A nanobody on an aryl-sulfate sulfotransferase, one mutant at a time

Our target was an aryl-sulfate sulfotransferase from an Acetobacteraceae bacterium, and the chain we looked at may be only one domain of it. Enzymes of this name move sulfate groups from aryl sulfates to other molecules. The binder was a nanobody, a single antibody domain that reaches its target mostly through three loops, CDR1 to CDR3. All the structures here, and all the effects on binding, were computed; none was measured in the laboratory. Residues are numbered straight along each chain.

The target sequence: MPFSKKKGGNASHLQKRSLSISGHATSIALEKEFWDILESAAQRKKIALSKFISNIDSHQREGRPLTSTLRLKALEEAFLSANKHTSLGKYES

The starting nanobody: QVKLEESGGGLVQAGGSLRLSCAASGRTFSDYIMGWFRQTPGKERELVAAISWDGSSTHYADSVKGRFTISRDNAKSTVYLQMNSLKPEDTAVYYCAAFSPGYDYDYWGPGTQVTVSS

In silico complex, binder last:
């Protein structure tokens, strides 16, 4: 498994971002593609990425890692974009 | 928990085809969104394709659209990646991953090497 964090620091193959989530600085590490999908989803909803993630965090099940929830949300958003039109997904979200 | 194991990797000439399989064991396979990822040494892992738990929706990275097809067979607990028109740039270790809204963990296979020679 090549995707791992180095001991004692962030040297993983994941993109780490620090975001203000519900008033607290939070460090989140995700694959670049998931960041891109989440950013696009936030743009379609016309809200800042940190606000979009804060909304997801506030509604997620207790005990679930935020990163797992974000990967699922990103995949759901990608599937919804693909299915907005019957054949081509040309409609906006 | 679920255990994933990829197969079907190997050496193939540019323009050729390979079909990867990922067999799942453990919990109910239909609870999972399945994905294929790839990584070359020194680069970030990238998403290649993903498929919803019932197979009704798919997603592809731009670099593979029109060449790769993800599919699943829930009766056999297996997800597939058909790779056509392979290019040297597709050379990577390919990983299968499982994601579930009903469980707390993402699961990853050990990977299978695909090498595309010119």
């Amino acid at each position: 498994m090549p995707f791992s964090k180095k001991k004692g620091g962030n040297a993983s193959h994941l993109q780490k971002r620090s975001l203000s989530i519900s008033g607290h600085a939070t460090s989140i590490a995700l694959e670049k593609e998931f960041w891109d999908i989440l950013e696009s989803a936030a743009q379609r909803k016309k809200i800042a990425l940190s606000k979009f993630i804060s909304n997801i965090d506030s509604h997620q099940r207790e005990g679930r890692p935020l990163t797992s929830t974000l990967r699922l949300k990103a995949l759901e958003e990608a599937f919804l974009s693909a299915n907005k039109h019957t054949s081509l997904g040309k409609y906006e979200s | 928990q679920v255990k994933l194991e990829e197969s079907g990797g190997g050496l193939v000439q540019a323009g050729g085809s390979l079909r990867l399989s990922c067999a799942a064991s453990g919990r109910t396979f239909s609870d999972y969104i399945m994905g294929w990822f790839r990584q070359t040494p020194g680069k970030e892992r990238e998403l290649v394709a993903a498929i919803s738990w019932d197979g009704s929706s798919t997603h592809y990275a731009d670099s593979v659209k029109g060449r790769f097809t993800i599919s699943r067979d829930n009766a056999k607990s297996t997800v597939y990646l058909q790779m056509n028109s392979l290019k040297p740039e597709d050379t990577a270790v390919y990983y299968c991953a499982a994601f579930s809204p009903g469980y707390d963990y993402d699961y990853w296979g050990p990977g299978t090497q695909v090498t595309v020679s010119s």

The site had a greasy side and a charged side. On the target's helices, L72, L75, A78 and F79 offered nonpolar surface. Around it sat the positive residues R61, R64 and R71 and the negative residues E31, E33 and E76. In the starting model, the binder's I33, A50, S52, S57 and H59 gathered around the target's F79, while CDR3 ran along the arginines, with D106 in a salt bridge to R71. This starting design was our first baseline.

The first mutant carried two substitutions, S52→N in CDR2 and Y103→A in CDR3. S52 had packed against the target's F79, and Y103 had used its backbone to hydrogen-bond R64. For this pair, binding to the target was predicted to be much higher, so both substitutions went into the baseline. N52 still packed on F79, and the backbone at A103 now reached R61 as well as R64. The whole pose had shifted: the binder's H59 gained a hydrogen bond to E33, and its E46 no longer sat close to that same acid. Relief from that like-charge contact may have helped, but we can't divide the credit between the two substitutions.

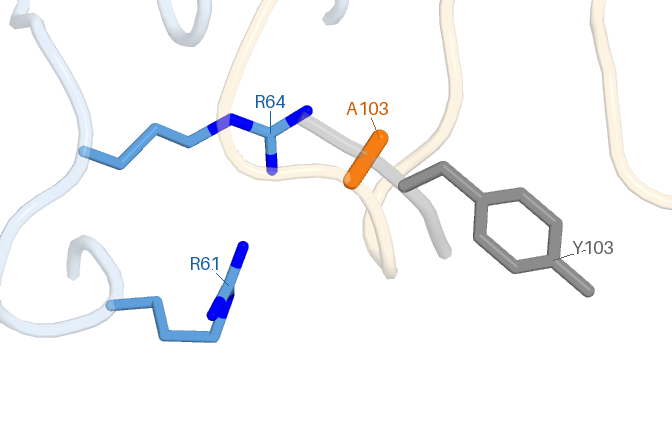
Y103→A beside the target's R61 and R64, with the old side chain in gray, the new one in orange and the target's residues in blue. In every panel, a dashed line is a polar contact in that particular model; a bond that most other predictions lack is treated as absent in the text.

Next came G102→D and D104→G, both in CDR3. G102 had only grazed the target's R61, whereas D104 had held R61 in a salt bridge. A note on this mutant: predicted binding went down, and the baseline stayed as it was. D102 made a backbone hydrogen bond to R61, and G104 made one to S68. Glycine has no charged side chain, so the lost salt bridge at 104 is a reasonable suspect.

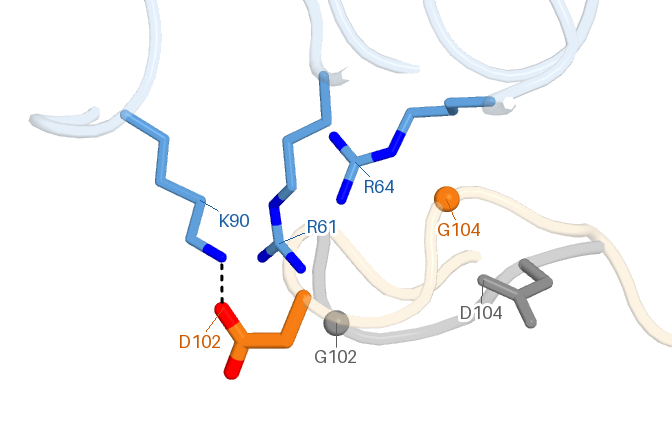
G102→D and D104→G near the target's R61, R64 and K90, with the old binder laid onto the new pose.

The third mutant combined H59→D in CDR2 with G102→D and D104→Q in CDR3. In the baseline, H59 hydrogen-bonded the target's E33 and packed on A78; G102 brushed R61, and D104 paired with it. Binding after these three substitutions was predicted to be much weaker, and we kept the baseline. The model did not settle on a reliable arrangement, so there were no new contacts to read. One plausible problem was charge: D59 would have put an acid where the baseline faced the acid E33.

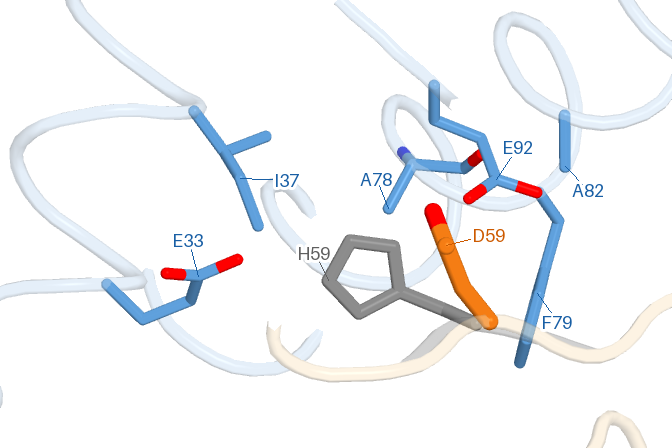
H59→D with the target's E33, I37, A78, F79, A82 and E92, the mutant laid onto the earlier design's pose.

We then looked at P101→H, G102→A and Y105→G, all in CDR3. P101 had packed on the target's L72 and hydrogen-bonded R64 through its backbone. G102 and Y105 had made only slight contact, with R61 and S68 respectively. For this trio, binding to the target was predicted to be higher, and all three joined the baseline. H101 kept the packing on L72, its backbone reached both R61 and R64, and it added a hydrogen bond to E76. That extra polar contact probably helped, though the three changes were never separated.

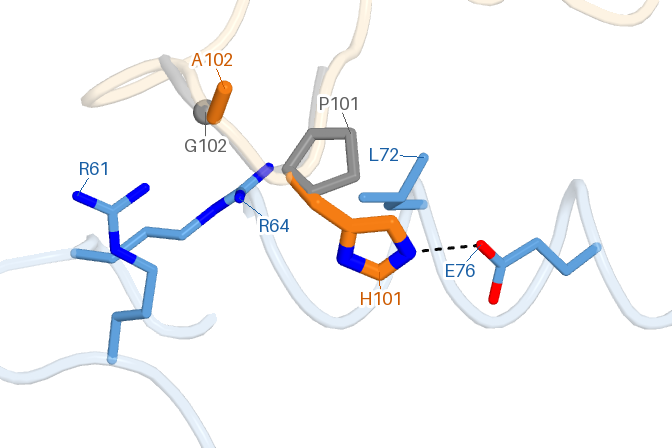
P101→H and G102→A alongside the target's R61, R64, L72 and E76.

The following mutant had I51→E in CDR2 and S100→K in CDR3. I51 sat lightly against the target's F79, and S100 made a backbone hydrogen bond to R64. A note on this pair: predicted binding went down, so neither was kept. K100 held on to the backbone bond, and E51 still brushed F79, but the binder's R45 lost its packing on H13. A charged side chain next to the nonpolar F79 may have been costly.

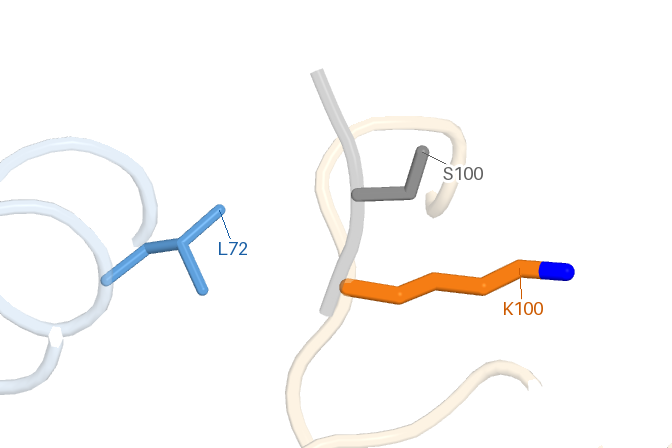
S100→K drawn with the target's L72.

Three more substitutions followed: N52→K and T58→M in CDR2, and G105→S in CDR3. N52 packed on the target's F79, T58 lightly touched F79 and A82, and G105 lightly touched S68. Binding after these changes was predicted to be about the same, and the baseline was left alone. Each new residue met the same target residues as the one it replaced, which fits the flat result.

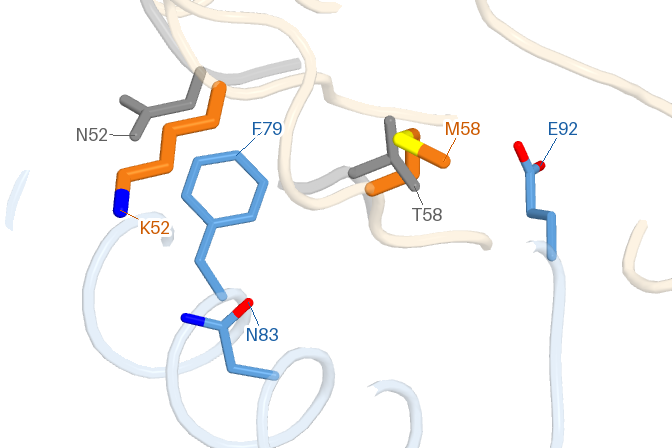
N52→K and T58→M near the target's F79, N83 and E92.

Then came S57→R in CDR2, with F99→Y and D104→S in CDR3. S57 packed on the target's F79 and hydrogen-bonded N83. F99 packed on R71 and L75, and D104 by now made only a light contact with P65. For this mutant, binding to the target was predicted to be much lower, and we stayed with the baseline. R57 hydrogen-bonded the backbone of F79 but gave up N83, while Y99 kept its packing and added L72. The pose moved, and R45 again lost H13. These local contacts don't really explain so large a fall.

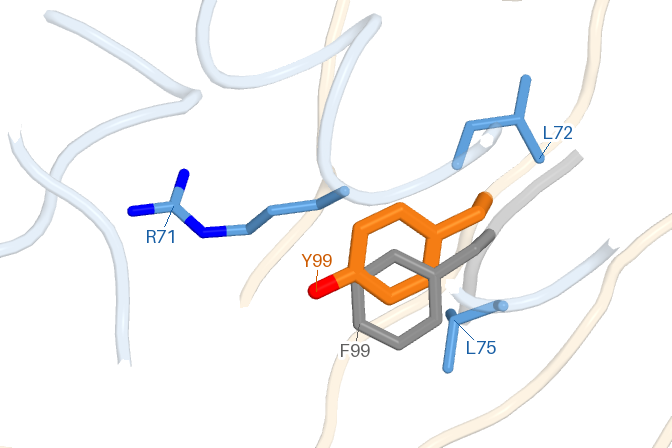
F99→Y against the target's R71, L72 and L75.

With the next mutant we were back at N52→K, now joined by S57→E in CDR2 and D106→N in CDR3. N52 and S57 had their usual places on the target's F79, with S57 also bonded to N83. D106 packed on S68, hydrogen-bonded it and formed a salt bridge with R71. A note on this trio: predicted binding went down sharply, and the baseline stood. E57 lost N83. N106 still hydrogen-bonded R71, but asparagine is neutral, so the salt bridge was gone, and that probably hurt.

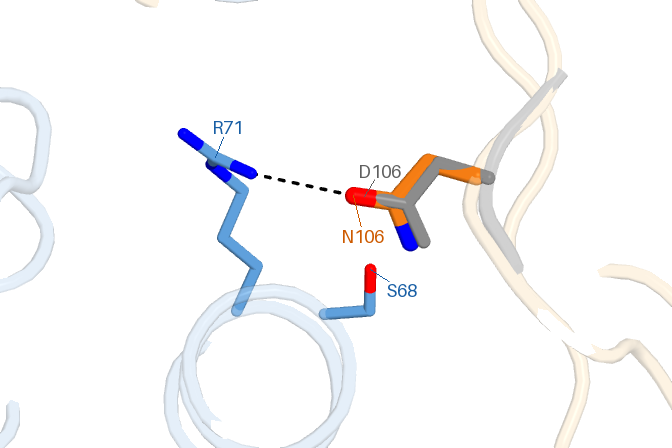
D106→N with the target's S68 and R71, the old binder laid onto the new pose.

The ninth mutant put earlier residues back at three positions: N52→S, H101→P and G105→Y. N52 packed on the target's F79, H101 combined its packing on L72 with a hydrogen bond to E76, and G105 hardly met S68. Binding after this reversal was predicted to be weaker, and the baseline held. P101 kept L72 and the backbone bonds to R61 and R64 but lost E76, the likeliest single cost. D106 also lost its hydrogen bond to S68.

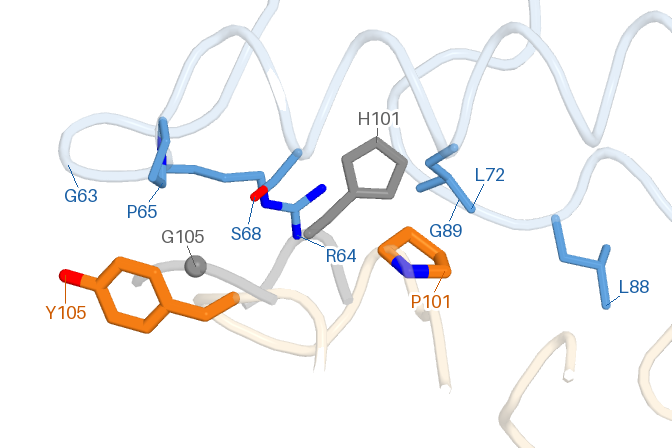
H101→P and G105→Y near the target's G63, R64, P65, S68, L72, L88 and G89.

G105→R and D106→F came next, side by side in CDR3. G105 was a bystander near the target's S68, while D106 held S68 and R71. For this pair, binding to the target was predicted to be much lower, and we kept the baseline. No dependable pose came out. Phenylalanine cannot carry the negative charge that had paired with R71, which may be the heart of it.

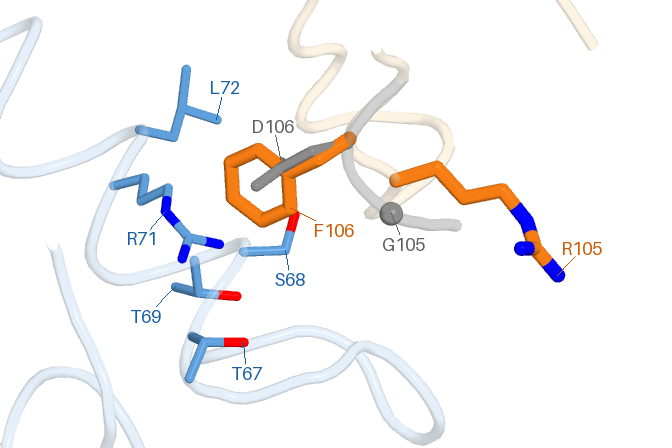
G105→R and D106→F with the target's T67, S68, T69, R71 and L72, the mutant laid onto the earlier design's pose.

We returned to D106 with D106→Y, alongside A50→S in CDR2 and G105→Y in CDR3. A50 packed on the target's F79; D106 and G105 had the contacts I've just described. A note on this mutant: predicted binding again went down sharply, with no change to the baseline. Once more the model gave no trustworthy pose. Tyrosine has a hydroxyl but no negative charge at ordinary pH, so the loss of the R71 salt bridge is again a fair inference.

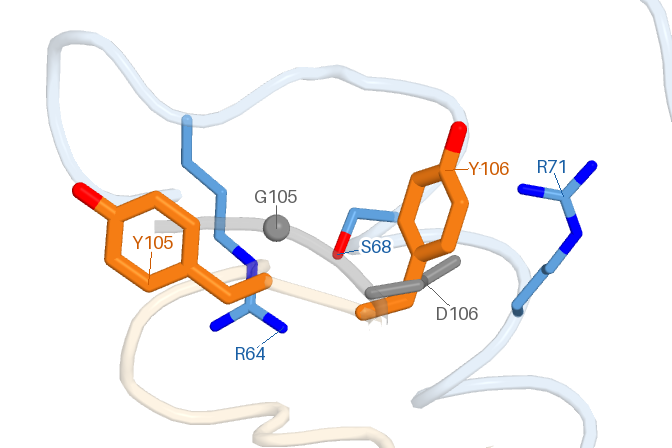
G105→Y and D106→Y with the target's R64, S68 and R71, the mutant laid onto the earlier design's pose.

The next set was spread over all three loops: I33→R in CDR1, D54→S in CDR2 and A102→K in CDR3. I33 packed on the target's F79, D54 had no lasting contact, and A102 just reached R61 and R64. Binding after these substitutions was predicted to be stronger, and all three entered the baseline. R33 packed across L72, L75 and F79 and formed a salt bridge with E76. An arginine offers both a long chain and a positive charge, which suits that mixed patch. K102 touched the same two arginines as before.

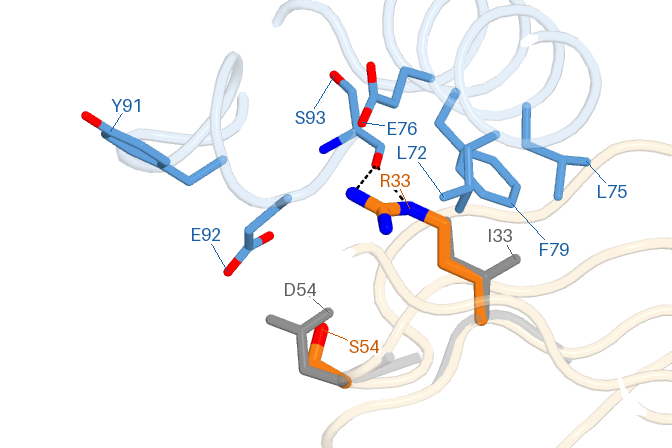
I33→R and D54→S among the target's L72, L75, E76, F79, Y91, E92 and S93, with the old binder laid onto the new pose.

After that we had S56→H and S57→A in CDR2, with D106→T in CDR3. S56 just touched the target's N83, S57 packed on F79 and hydrogen-bonded N83, and D106 held S68 and R71. For this trio, binding to the target was predicted to be much lower, and the baseline was unchanged. The pose was unreliable. Threonine, like the other replacements at 106, has no charge to pair with R71.

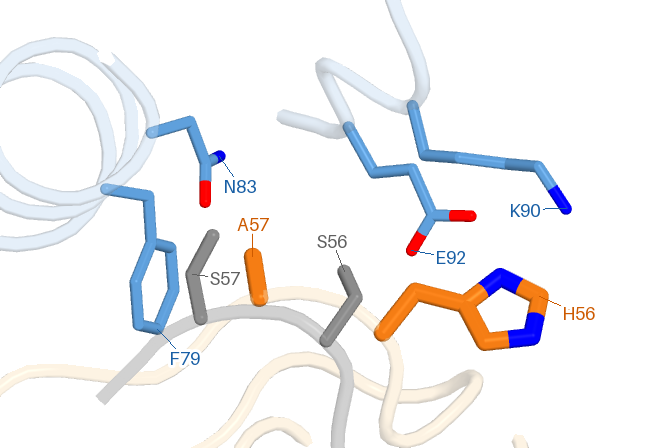
S56→H and S57→A near the target's F79, N83, K90 and E92.

The fourteenth mutant had I51→R and S56→H in CDR2 and F99→Q in CDR3. I51 and S56 were light contacts, on the target's F79 and N83. F99 packed on R71, L72 and L75. A note on these three: predicted binding went down by a wide margin, and we kept the baseline. The model found no arrangement worth reading. Glutamine is polar and not aromatic, so it was probably a poor stand-in against the two leucines.

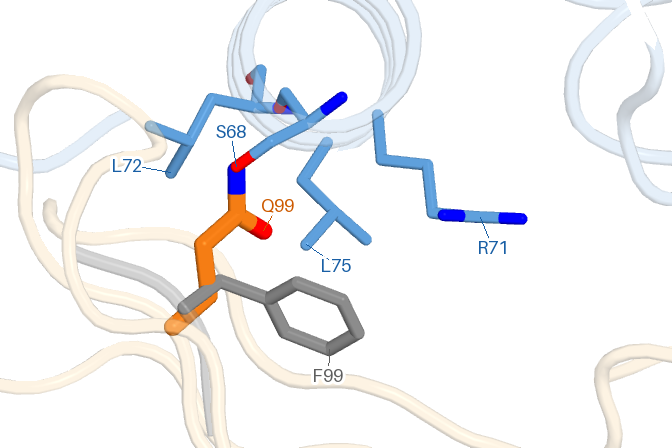
F99→Q with the target's S68, R71, L72 and L75, the mutant laid onto the earlier design's pose.

Then two neighbours in CDR2 changed together, A50→S and N52→F. Both original residues packed on the target's F79. Binding after this double substitution was predicted to be much weaker, and the baseline stayed. Again there was no reliable pose. Phenylalanine is far bulkier than asparagine and may not have fitted, but A50→S could equally have been to blame.

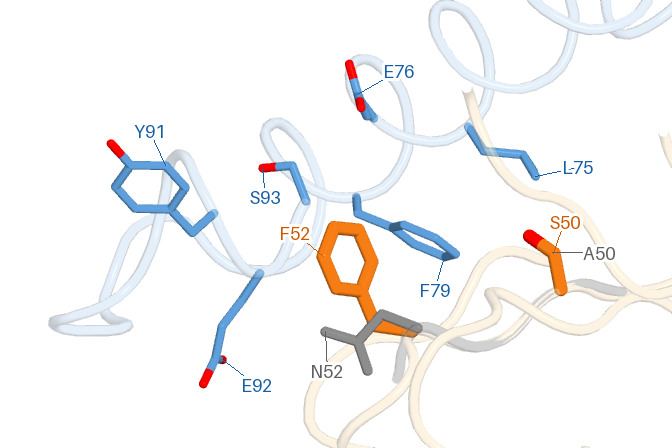
A50→S and N52→F near the target's L75, E76, F79, Y91, E92 and S93, the mutant laid onto the earlier design's pose.

One more mutant combined R33→K in CDR1 with K102→Y and A103→P in CDR3. R33 had its packing and its salt bridge to the target's E76, K102 lightly touched R61 and R64, and A103 hydrogen-bonded both arginines through its backbone. For this mutant, binding to the target was predicted to be lower, so the baseline did not move. K33 still packed on L72, L75 and F79, and added S93, but made no salt bridge with E76. P103 kept only light contacts, without the backbone bonds. Losing these polar links probably mattered.

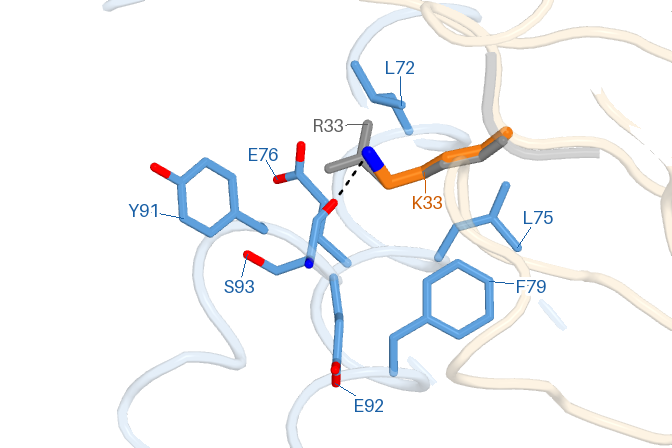
R33→K with the target's L72, L75, E76, F79, Y91, E92 and S93.

So the best design was the baseline set by the mutant with I33→R, D54→S and A102→K, built on the two earlier gains. Its binding was predicted to be much stronger than the starting design's, with a confidently modelled interface.

The best design: QVKLEESGGGLVQAGGSLRLSCAASGRTFSDYRMGWFRQTPGKERELVAAINWSGSSTHYADSVKGRFTISRDNAKSTVYLQMNSLKPEDTAVYYCAAFSHKADGDYWGPGTQVTVSS

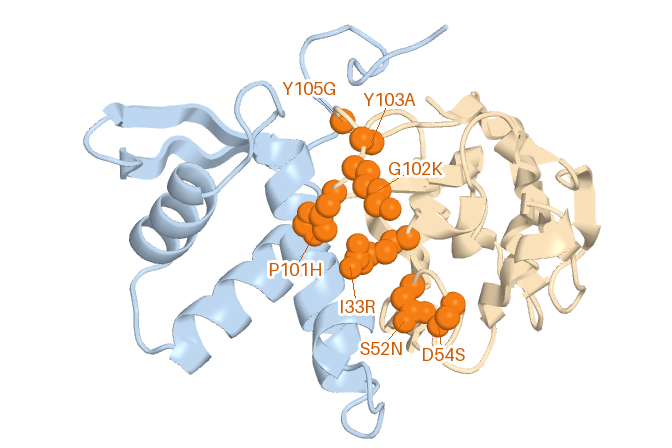
The whole final complex, with the target in pale blue, the binder in pale orange, and the side chains that differ from the start as orange spheres.

What, then, does this target want from a binder? The predictions favor a long, positive side chain at 33, able to lie over L72, L75 and F79 and still pair with E76; arginine did this, and lysine made no such pairing. They favor histidine at 101, which adds a bond to E76, and an aromatic residue at 99, where phenylalanine served best. They favor an acid at 106 to meet R71: asparagine, phenylalanine, tyrosine and threonine all appeared in mutants that fell badly, though always in company. Around F79, small residues looked safest, with alanine at 50, asparagine at 52 and serine at 57, although lysine at 52 was tolerated once. Alanine at 103 kept useful backbone bonds to R61 and R64. The predictions advise against an acid at 59, facing E33, and against charge at 51, beside F79. Since nearly every substitution travelled with others, these are leanings to test one at a time.